# Nanobody designs against chloroplastic 2-C-methyl-D-erythritol 2,4-cyclodiphosphate synthase

Target, from Streptophytina: MATSSTQLLLSSSSLFHSQITKKPFLLPATKIGVWRPKKSLSLSCRPSASVSAASSAVDVNESVTSEKPTKTLPFRIGHGFDLHRLEPGYPLIIGGIVIPHDRGCEAHSDGDVLLHCVVDAILGALGLPDIGQIFPDSDPKWKGAASSVFIKEAVRLMDEAGYEIGNLDATLILQRPKISPHKETIRSNLSKLLGADPSVVNLKAKTHEKVDSLGENRSIAAHTVILLMKK

Starting nanobody, numbered sequentially along the chain: QVQLVETGGGLVQPGGSLRLSCTASGFTFDIHHMTWYRQAPGKQRELVAVIAAVGGTTNYTDSVRGRFTISRDNTKNMVYLQMNSLKPEDTAVYYCNVVGRSSWGQGTQVTVSS

In silico complex, binder last:
């Protein structure tokens, strides 16, 4: 029994190391990611086109207009992950719902791991920068803001890109408190924030078997997988 | 600069009521979760209540649930704490605060004495 748990931990460690050793997908960015075959005539004739070629792949003057070739897919997949430390004296907010607990997320944000990872899943499915790049806490506008603000913006970007939610499946990982009394309220609020039918929004909660900071009630994490559908 | 000014404290008999007010400035109030904390002499500051920015969902520490009500007025940048059925154990300095920021006002003293 105990040896089985040890084997699982070793397997996770092995997967982590193998992912780090190689990035075969990533050739030097200078050769592949420099130029995009978008509607280039109107954009490439500008001085900003030469500026974007000289620096990063994204021209700073063209914020929301993607310069990447857009591959239109009927479905797109995104994944999000977030983890926050739990400390006494902070409120615990999950899915925009305040949860009674003797600890909450110590963070420069509201610490809502569920909404953060859902935002990242949506952004990832759209091929956009992650939550930290779009909503930097160095901007006073976003510092401490409720994560529902980020959900609203992610949904706006999804709609603008011509996508809607197919389904999503989220997992919360925390040792305490029990989430089962709050699960339907959280799921319902998440559905409302997303403008999605409750039948396509799923929420699971698991402990971490008293292993590490998650199992010792010192942190909370969330994972989300989302499927987007072309409208 | 975040500024929080608490008012409405006072001396009250057990079973009495008080309404605390918090005036907030220096940040975009309506997109922030707001809290009330309290600190009794010689004790650490404890979370009392929280109100979400959107939808107005609330929660309370167990010792005040059913007796205290947090509310907010986004047009006035104010947070309130209605305190009913007050007990001597509720005696403390009460502070409002912004989730995700570490700015504290002077607080307002609440004293419940028989």
């Amino acid at each position: 029994m105990a040896t089985s748990s040890t084997q699982l931990l070793l397997s996770s460690s092995s997967l982590f190391h193998s992912q780090i050793t190689k990035k075969p997908f990533l050739l030097p960015a200078t050769k592949i990611g420099v130029w995009r075959p978008k509607k280039s005539l109107s954009l490439s004739c500008r001085p900003s086109a030469s500026v974007s070629a000289a620096s990063s792949a994204v021209d700073v003057n063209e914020s929301v207009t993607s310069e990447k070739p857009t591959k239109t897919l009927p479905f797109r997949i995104g994944h999000g992950f977030d983890l926050h430390r739990l400390e006494p004296g902070y409120p615990l907010i999950i899915g925009g719902i305040v949860i009674p607990h003797d600890r909450g997320c110590e963070a420069h944000s509201d610490g809502d791991v569920l909404l953060h990872c859902v935002v990242d899943a949506i952004l990832g499915a759209l091929g956009l920068p992650d939550i930290g790049q779009i909503f930097p806490d160095s901007d006073p506008k976003w510092k401490g803001a409720a994560s529902s603000v980020f959900i609203k913006e992610a949904v706006r970007l999804m709609d603008e890109a011509g996508y809607e939610i197919g389904n999503l499946d989220a997992t919360l990982i925390l040792q305490r408190p029990k989430i089962s009394p709050h699960k339907e309220t959280i799921r319902s609020n998440l559905s409302k924030l997303l403008g999605a039918d409750p039948s396509v929004v799923n929420l699971k909660a698991k402990t971490h078997e008293k292993v590490d900071s998650l199992g010792e009630n010192r942190s909370i994490a969330a994972h989300t997988v989302i499927l987007l559908m072309k409208k | 600069q975040v500024q929080l000014v608490e008012t409405g404290g006072g001396l009250v008999q057990p079973g009495g009521s008080l309404r605390l007010s918090c005036t907030a400035s220096g940040f975009t109030f309506d997109i922030h979760h707001m809290t009330w904390y309290r600190q009794a002499p010689g004790k650490q500051r404890e979370l009392v209540a929280v109100i979400a920015a959107v939808g107005g969902t609330t929660n309370y520490t167990d010792s005040v649930r059913g007796r205290f009500t947090i509310s907010r007025d986004n047009t006035k940048n104010m947070v309130y704490l209605q305190m009913n059925s007050l007990k001597p154990e509720d005696t403390a300095v009460y502070y409002c605060n912004v989730v995700g920021r570490s700015s504290w006002g002077q607080g307002t003293q609440v004293t419940v004495s028989s």

All structures and binding outcomes here are computed predictions, and none has been tested experimentally.

## CDR2 and CDR3 at the target's loops

For Asn59→Leu + Val99→Ala, the prediction is that binding deteriorates sharply. In the starting nanobody, CDR2 Asn59 hydrogen-bonds to the target's Val98 backbone and lies against its Val98 and Pro100, while CDR3 Val99 meets target Pro91 and Asp110. Leucine has no polar side chain and alanine fills less space, but the variant cannot be placed reliably, so the cause remains open.

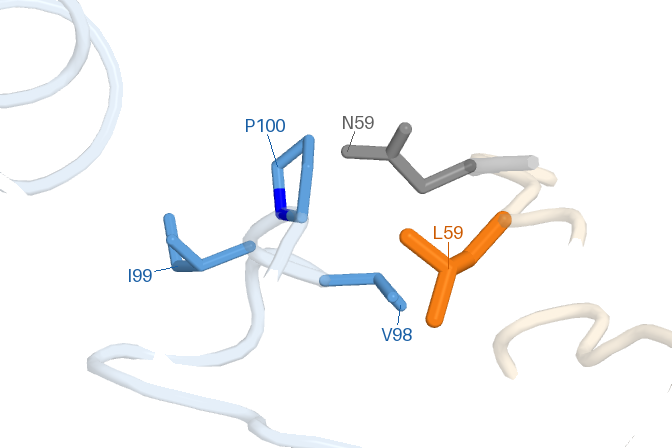
Asn59→Leu near target Val98, Ile99 and Pro100, with the old side chain gray, the new one orange and target residues blue. Dashes in these pictures mark polar contacts in a single prediction; the text goes by what most predictions agree on, which may be fewer bonds.

Following Ala53→Leu, the target is predicted to be bound better than by the starting nanobody. This CDR2 alanine only grazes target Ala146, whereas leucine rests against it, plausibly burying more nonpolar surface. The binder shifts, and its Asn59 loses packing with target Val98. This becomes the working design.

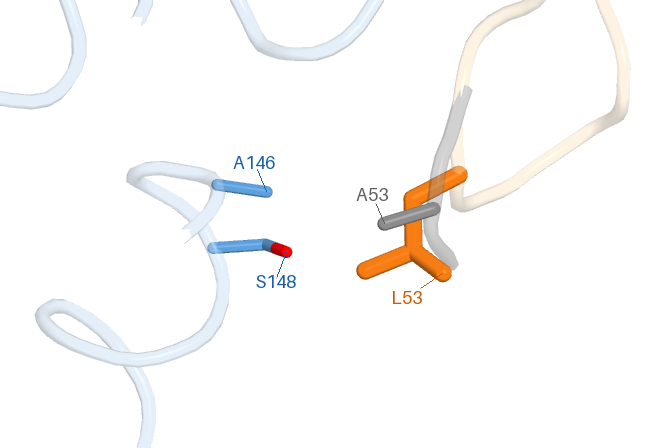
Ala53→Leu beside target Ala146 and Ser148.

Thr57→Ser + Asn59→Phe, both in CDR2, gives essentially no change in predicted affinity. Serine keeps threonine's hydrogen bond to the target's Val98 backbone and its contact with Ile97, but no longer packs against Val98. Phenylalanine covers target Val98 as well as Pro100, while framework Leu47 leaves target Gly89 and Tyr90. Gains and losses may cancel, and neither change is kept.

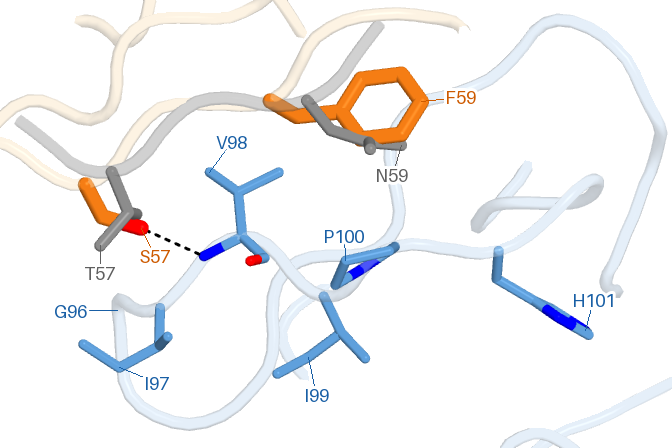
Thr57→Ser + Asn59→Phe along the target stretch from Gly96 to His101.

## CDR1, CDR3 and binder position 59

The His32→Gln + Arg101→Glu variant's engagement with the target likely remains steady. CDR1 His32 and CDR3 Arg101 both hydrogen-bond to the target's Lys143 backbone, and their replacements merely brush that loop. The binder shifts so that its Val99 reaches target Ile93. Those two hydrogen bonds thus seem dispensable, though the working design is unchanged.

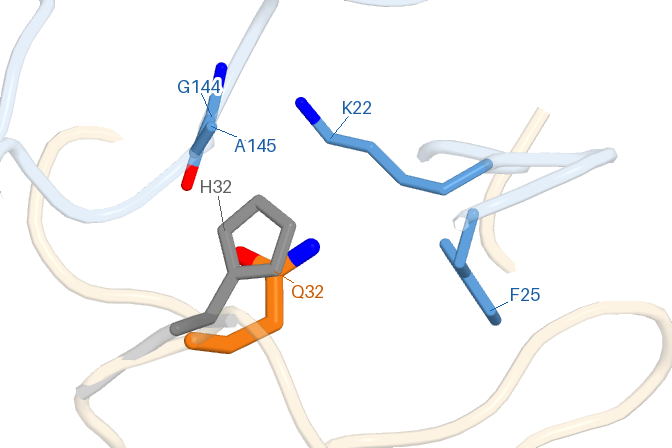
His32→Gln near target Gly144 and Ala145, with the old binder overlaid on the new pose.

When Asn59→Leu + Gly100→Ser is introduced, the modelled complex is much weaker. Leucine adds target Val98 to the Pro100 contact, and serine, like the CDR3 glycine before it, only skims target Ala107 to Ser109. The binder repositions: its Val99 and Arg101 gain packing, but Leu47 leaves target Gly89 and Tyr90, and Arg101 loses its hydrogen bond to target Lys143. CDR3 may need glycine's flexibility, although either change could be responsible.

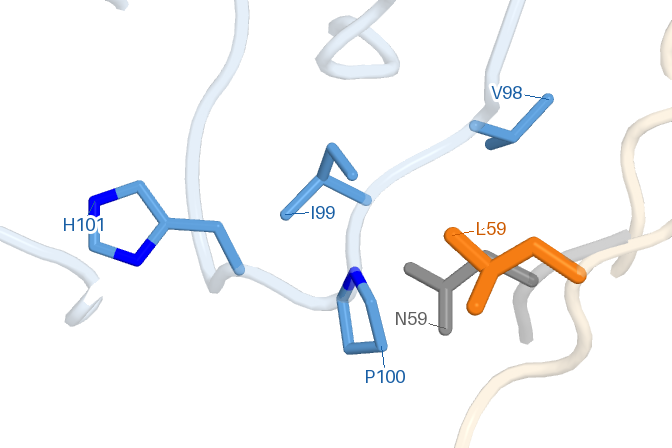
Asn59→Leu beside target Val98 to His101.

For Asn59→Ile + Gly100→His, predicted binding deteriorates greatly. Isoleucine covers target Val98 and Pro100, and histidine presses on target Gly144, which glycine hardly reached. Again the binder moves and its Leu47 loses target Gly89 and Tyr90. As before, an aliphatic residue at binder position 59 accompanies the loss of glycine, so their effects cannot be separated.

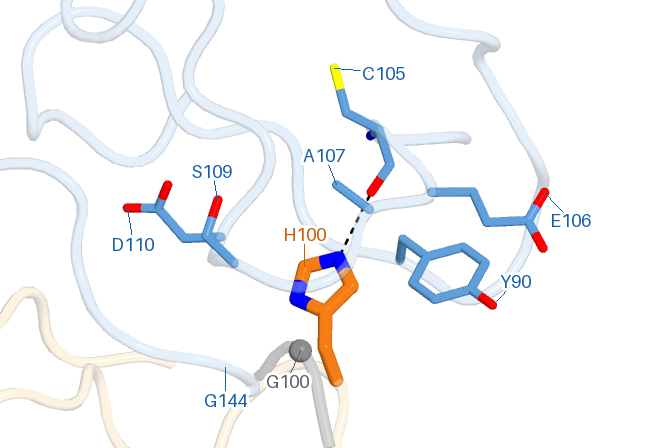
Gly100→His among target Tyr90, Ala107, Ser109, Asp110 and Gly144.

Following His33→Leu + Arg101→Asp, the target is expected to be bound far worse than by the working design. In CDR1, leucine retains histidine's contacts with target Ile93 and Ala146 but loses both the packing and the hydrogen bond with Asp110. Aspartate abandons target Lys143, and the pose shifts. Because glutamate at binder position 101 was tolerated in another pair, the loss of His33 is the likelier cause, perhaps because it leaves the target's carboxylate without a partner.

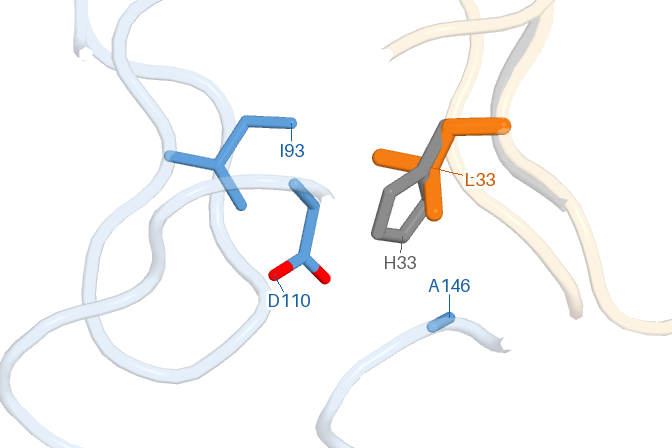
His33→Leu near target Ile93, Asp110 and Ala146, with the old binder overlaid on the new pose.

Asn59→Glu alone leaves predicted affinity about the same. In a shifted pose, glutamate lies against target Val98 as well as Pro100. Glutamate, phenylalanine, leucine and isoleucine all add this contact without an improved design, suggesting that it contributes little. Asn59 stays.

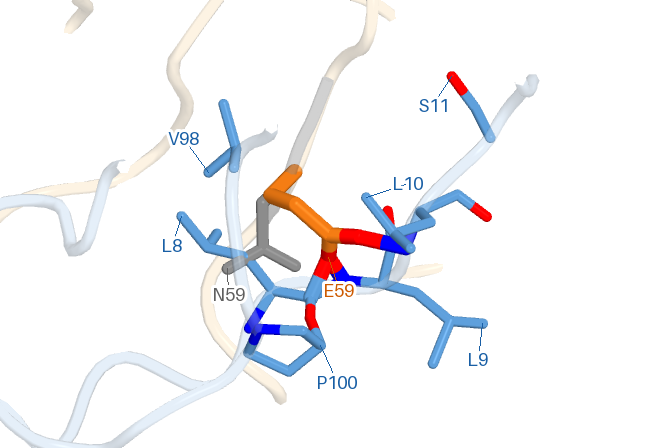
Asn59→Glu near target Val98 and Pro100, with the old binder overlaid on the new pose.

## The CDR2 tip and its surroundings

The Val54→Asp + Gly55→Leu variant's engagement with the target likely intensifies. Previously, valine sits only loosely near the target and glycine makes no lasting contact. Aspartate now meets target Gly96 and hydrogen-bonds to the helical Ser148, while leucine lies against target Ile97 and Asn189. The binder shifts, and its Asn59 regains target Val98. A hydrogen-bond acceptor beside a nonpolar side chain appears to suit this mixed surface, and the pair enters the working design with the credit undivided.

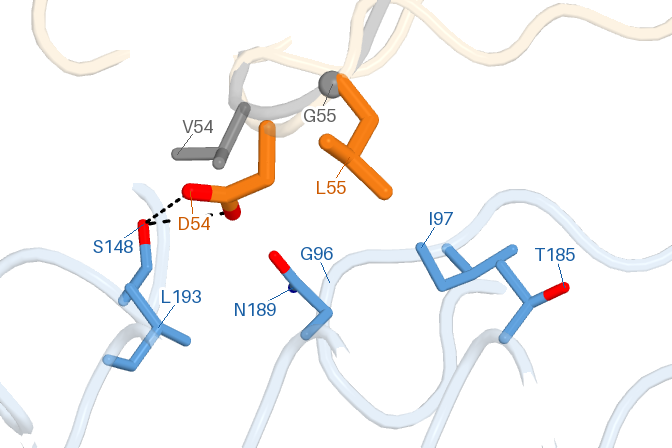
Val54→Asp + Gly55→Leu near target Gly96, Ile97, Ser148 and Asn189, with the old binder overlaid on the new pose.

When Thr57→Ser + Arg101→Leu is introduced, the predicted complex is tighter. Serine gives up packing with target Ile97 but preserves the hydrogen bond to the Val98 backbone. Leucine loses arginine's hydrogen bond yet still rests on target Lys143, whose long hydrocarbon stem could suit it. The accompanying shift lets binder Asp54 hydrogen-bond to target Asn189, which may explain the gain. Neither change is tested alone, and both carry forward.

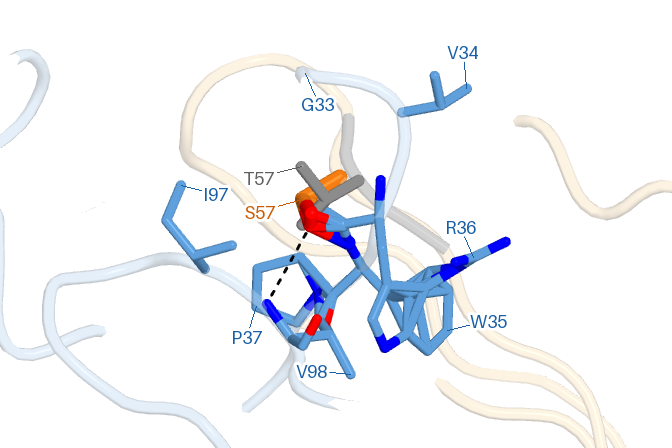
Thr57→Ser beside target Ile97 and Val98.

For Ser57→Trp + Val99→Trp, the prediction is a steep decline in binding. Trp57 reaches target Ile97 and Thr185 but forfeits the hydrogen bond to Val98. Trp99 adds target Tyr90 and Ile93 to valine's contacts. The bulky rings seem to displace the binder, whose Asp54 loses target Gly96 and Asn189 and whose Leu47 loses target Tyr90.

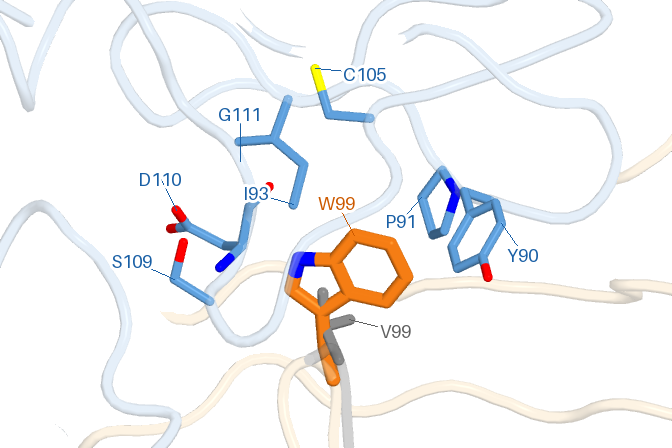
Val99→Trp among target Tyr90, Pro91, Ile93 and Asp110.

Following Ala52→Pro + Leu101→Phe, the target is predicted to be bound much less well than by the working design. Proline packs against target Val98, which alanine scarcely reached, and phenylalanine spans target Lys143 and Gly144. In the altered pose, however, binder Ser57 loses its hydrogen bond and Asp54 leaves target Gly96 and Asn189. Proline may distort CDR2, though an effect of phenylalanine cannot be excluded.

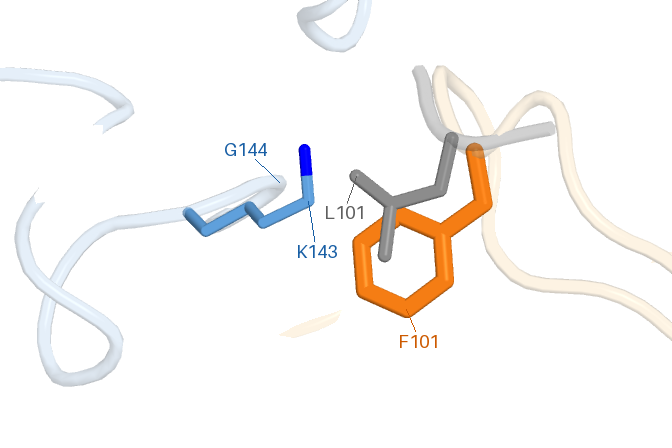
Leu101→Phe beside target Lys143 and Gly144, with the old binder overlaid on the new pose.

Val50→Leu alone brings a large loss in predicted affinity. In CDR2, leucine keeps valine's contacts with target Pro91 and Val98 and adds Ile93. Yet the binder shifts: framework Tyr37 loses its hydrogen bond to the target's Gly89 backbone, Leu47 loses target Tyr90, and Val99 loses target Pro91. One extra carbon seems enough to wedge this snug patch apart.

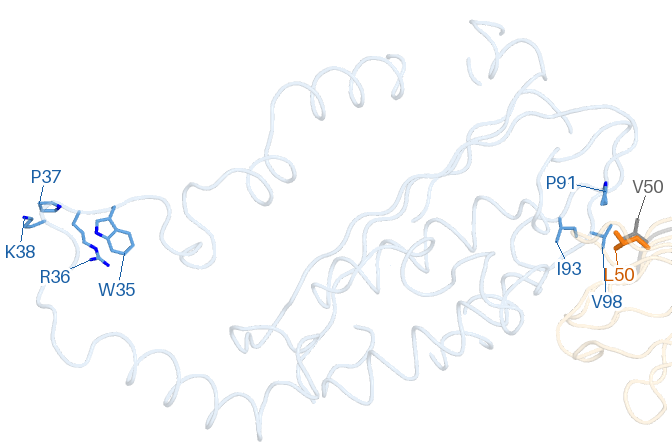
Val50→Leu among target Pro91, Ile93 and Val98.

The Thr35→Ile + Ser57→Arg variant's engagement with the target likely fades markedly. CDR1 isoleucine presses on target Pro91, which threonine only approached, while arginine trades serine's hydrogen bond for contact with target Ile97. The pose moves, binder Asp54 leaves target Gly96, and both Asp54 and Leu55 lose target Asn189. As in the tryptophan design, a large residue at binder position 57 may dislodge the CDR2 tip, although crowding at target Pro91 could also contribute.

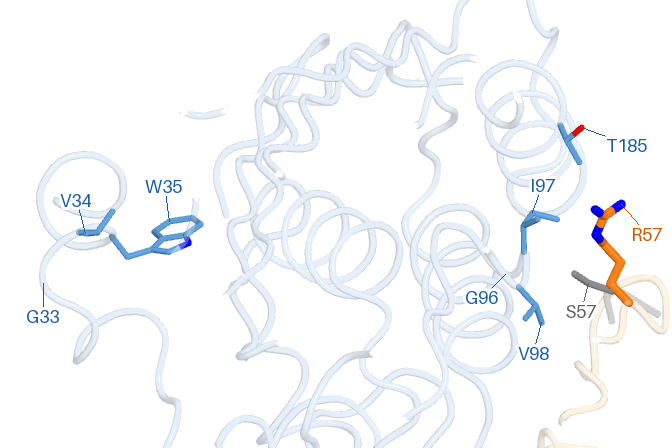
Ser57→Arg near target Gly96, Ile97, Val98 and Thr185.

## The interface as a whole

The best design carries Ala53→Leu + Val54→Asp + Gly55→Leu + Thr57→Ser + Arg101→Leu. Its interface is modelled with confidence, and it is predicted to bind far better than the starting nanobody.

Its sequence is: QVQLVETGGGLVQPGGSLRLSCTASGFTFDIHHMTWYRQAPGKQRELVAVIALDLGSTNYTDSVRGRFTISRDNTKNMVYLQMNSLKPEDTAVYYCNVVGLSSWGQGTQVTVSS

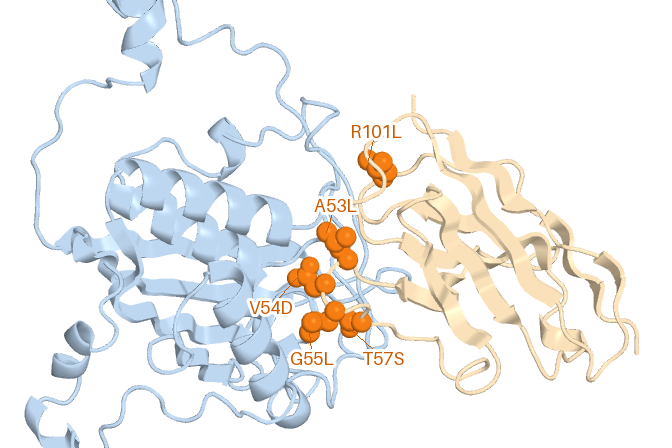
The final complex, with the target pale blue, the binder pale orange and side chains that differ from the start as orange spheres.

The predictions favor a CDR2 tip with leucine at position 53 against target Ala146, aspartate at 54 bonding to target Ser148 and Asn189, and leucine at 55 beside target Asn189. Binder position 57 appears to need a small hydroxyl side chain for the target's Val98 backbone. Leucine suits binder position 101 against target Lys143, while position 59 accepts asparagine or glutamate.

They also favor preserving the existing core. Binder His33 supplies a polar partner for target Asp110, compact valines at 50 and 99 join Leu47 around target Pro91, and Tyr37 bonds to the target's Gly89 backbone. Binder Ile31, never varied, contacts target Ala145, Ala146 and Val149.

The clearest thing to avoid is extra bulk at binder position 50. Evidence from paired changes also argues against large residues at binder positions 35, 57 and 99, proline at 52, leucine or isoleucine at 59, and replacing His33 or Gly100. Added contacts do not appear to help when they displace the CDR2 tip or the framework.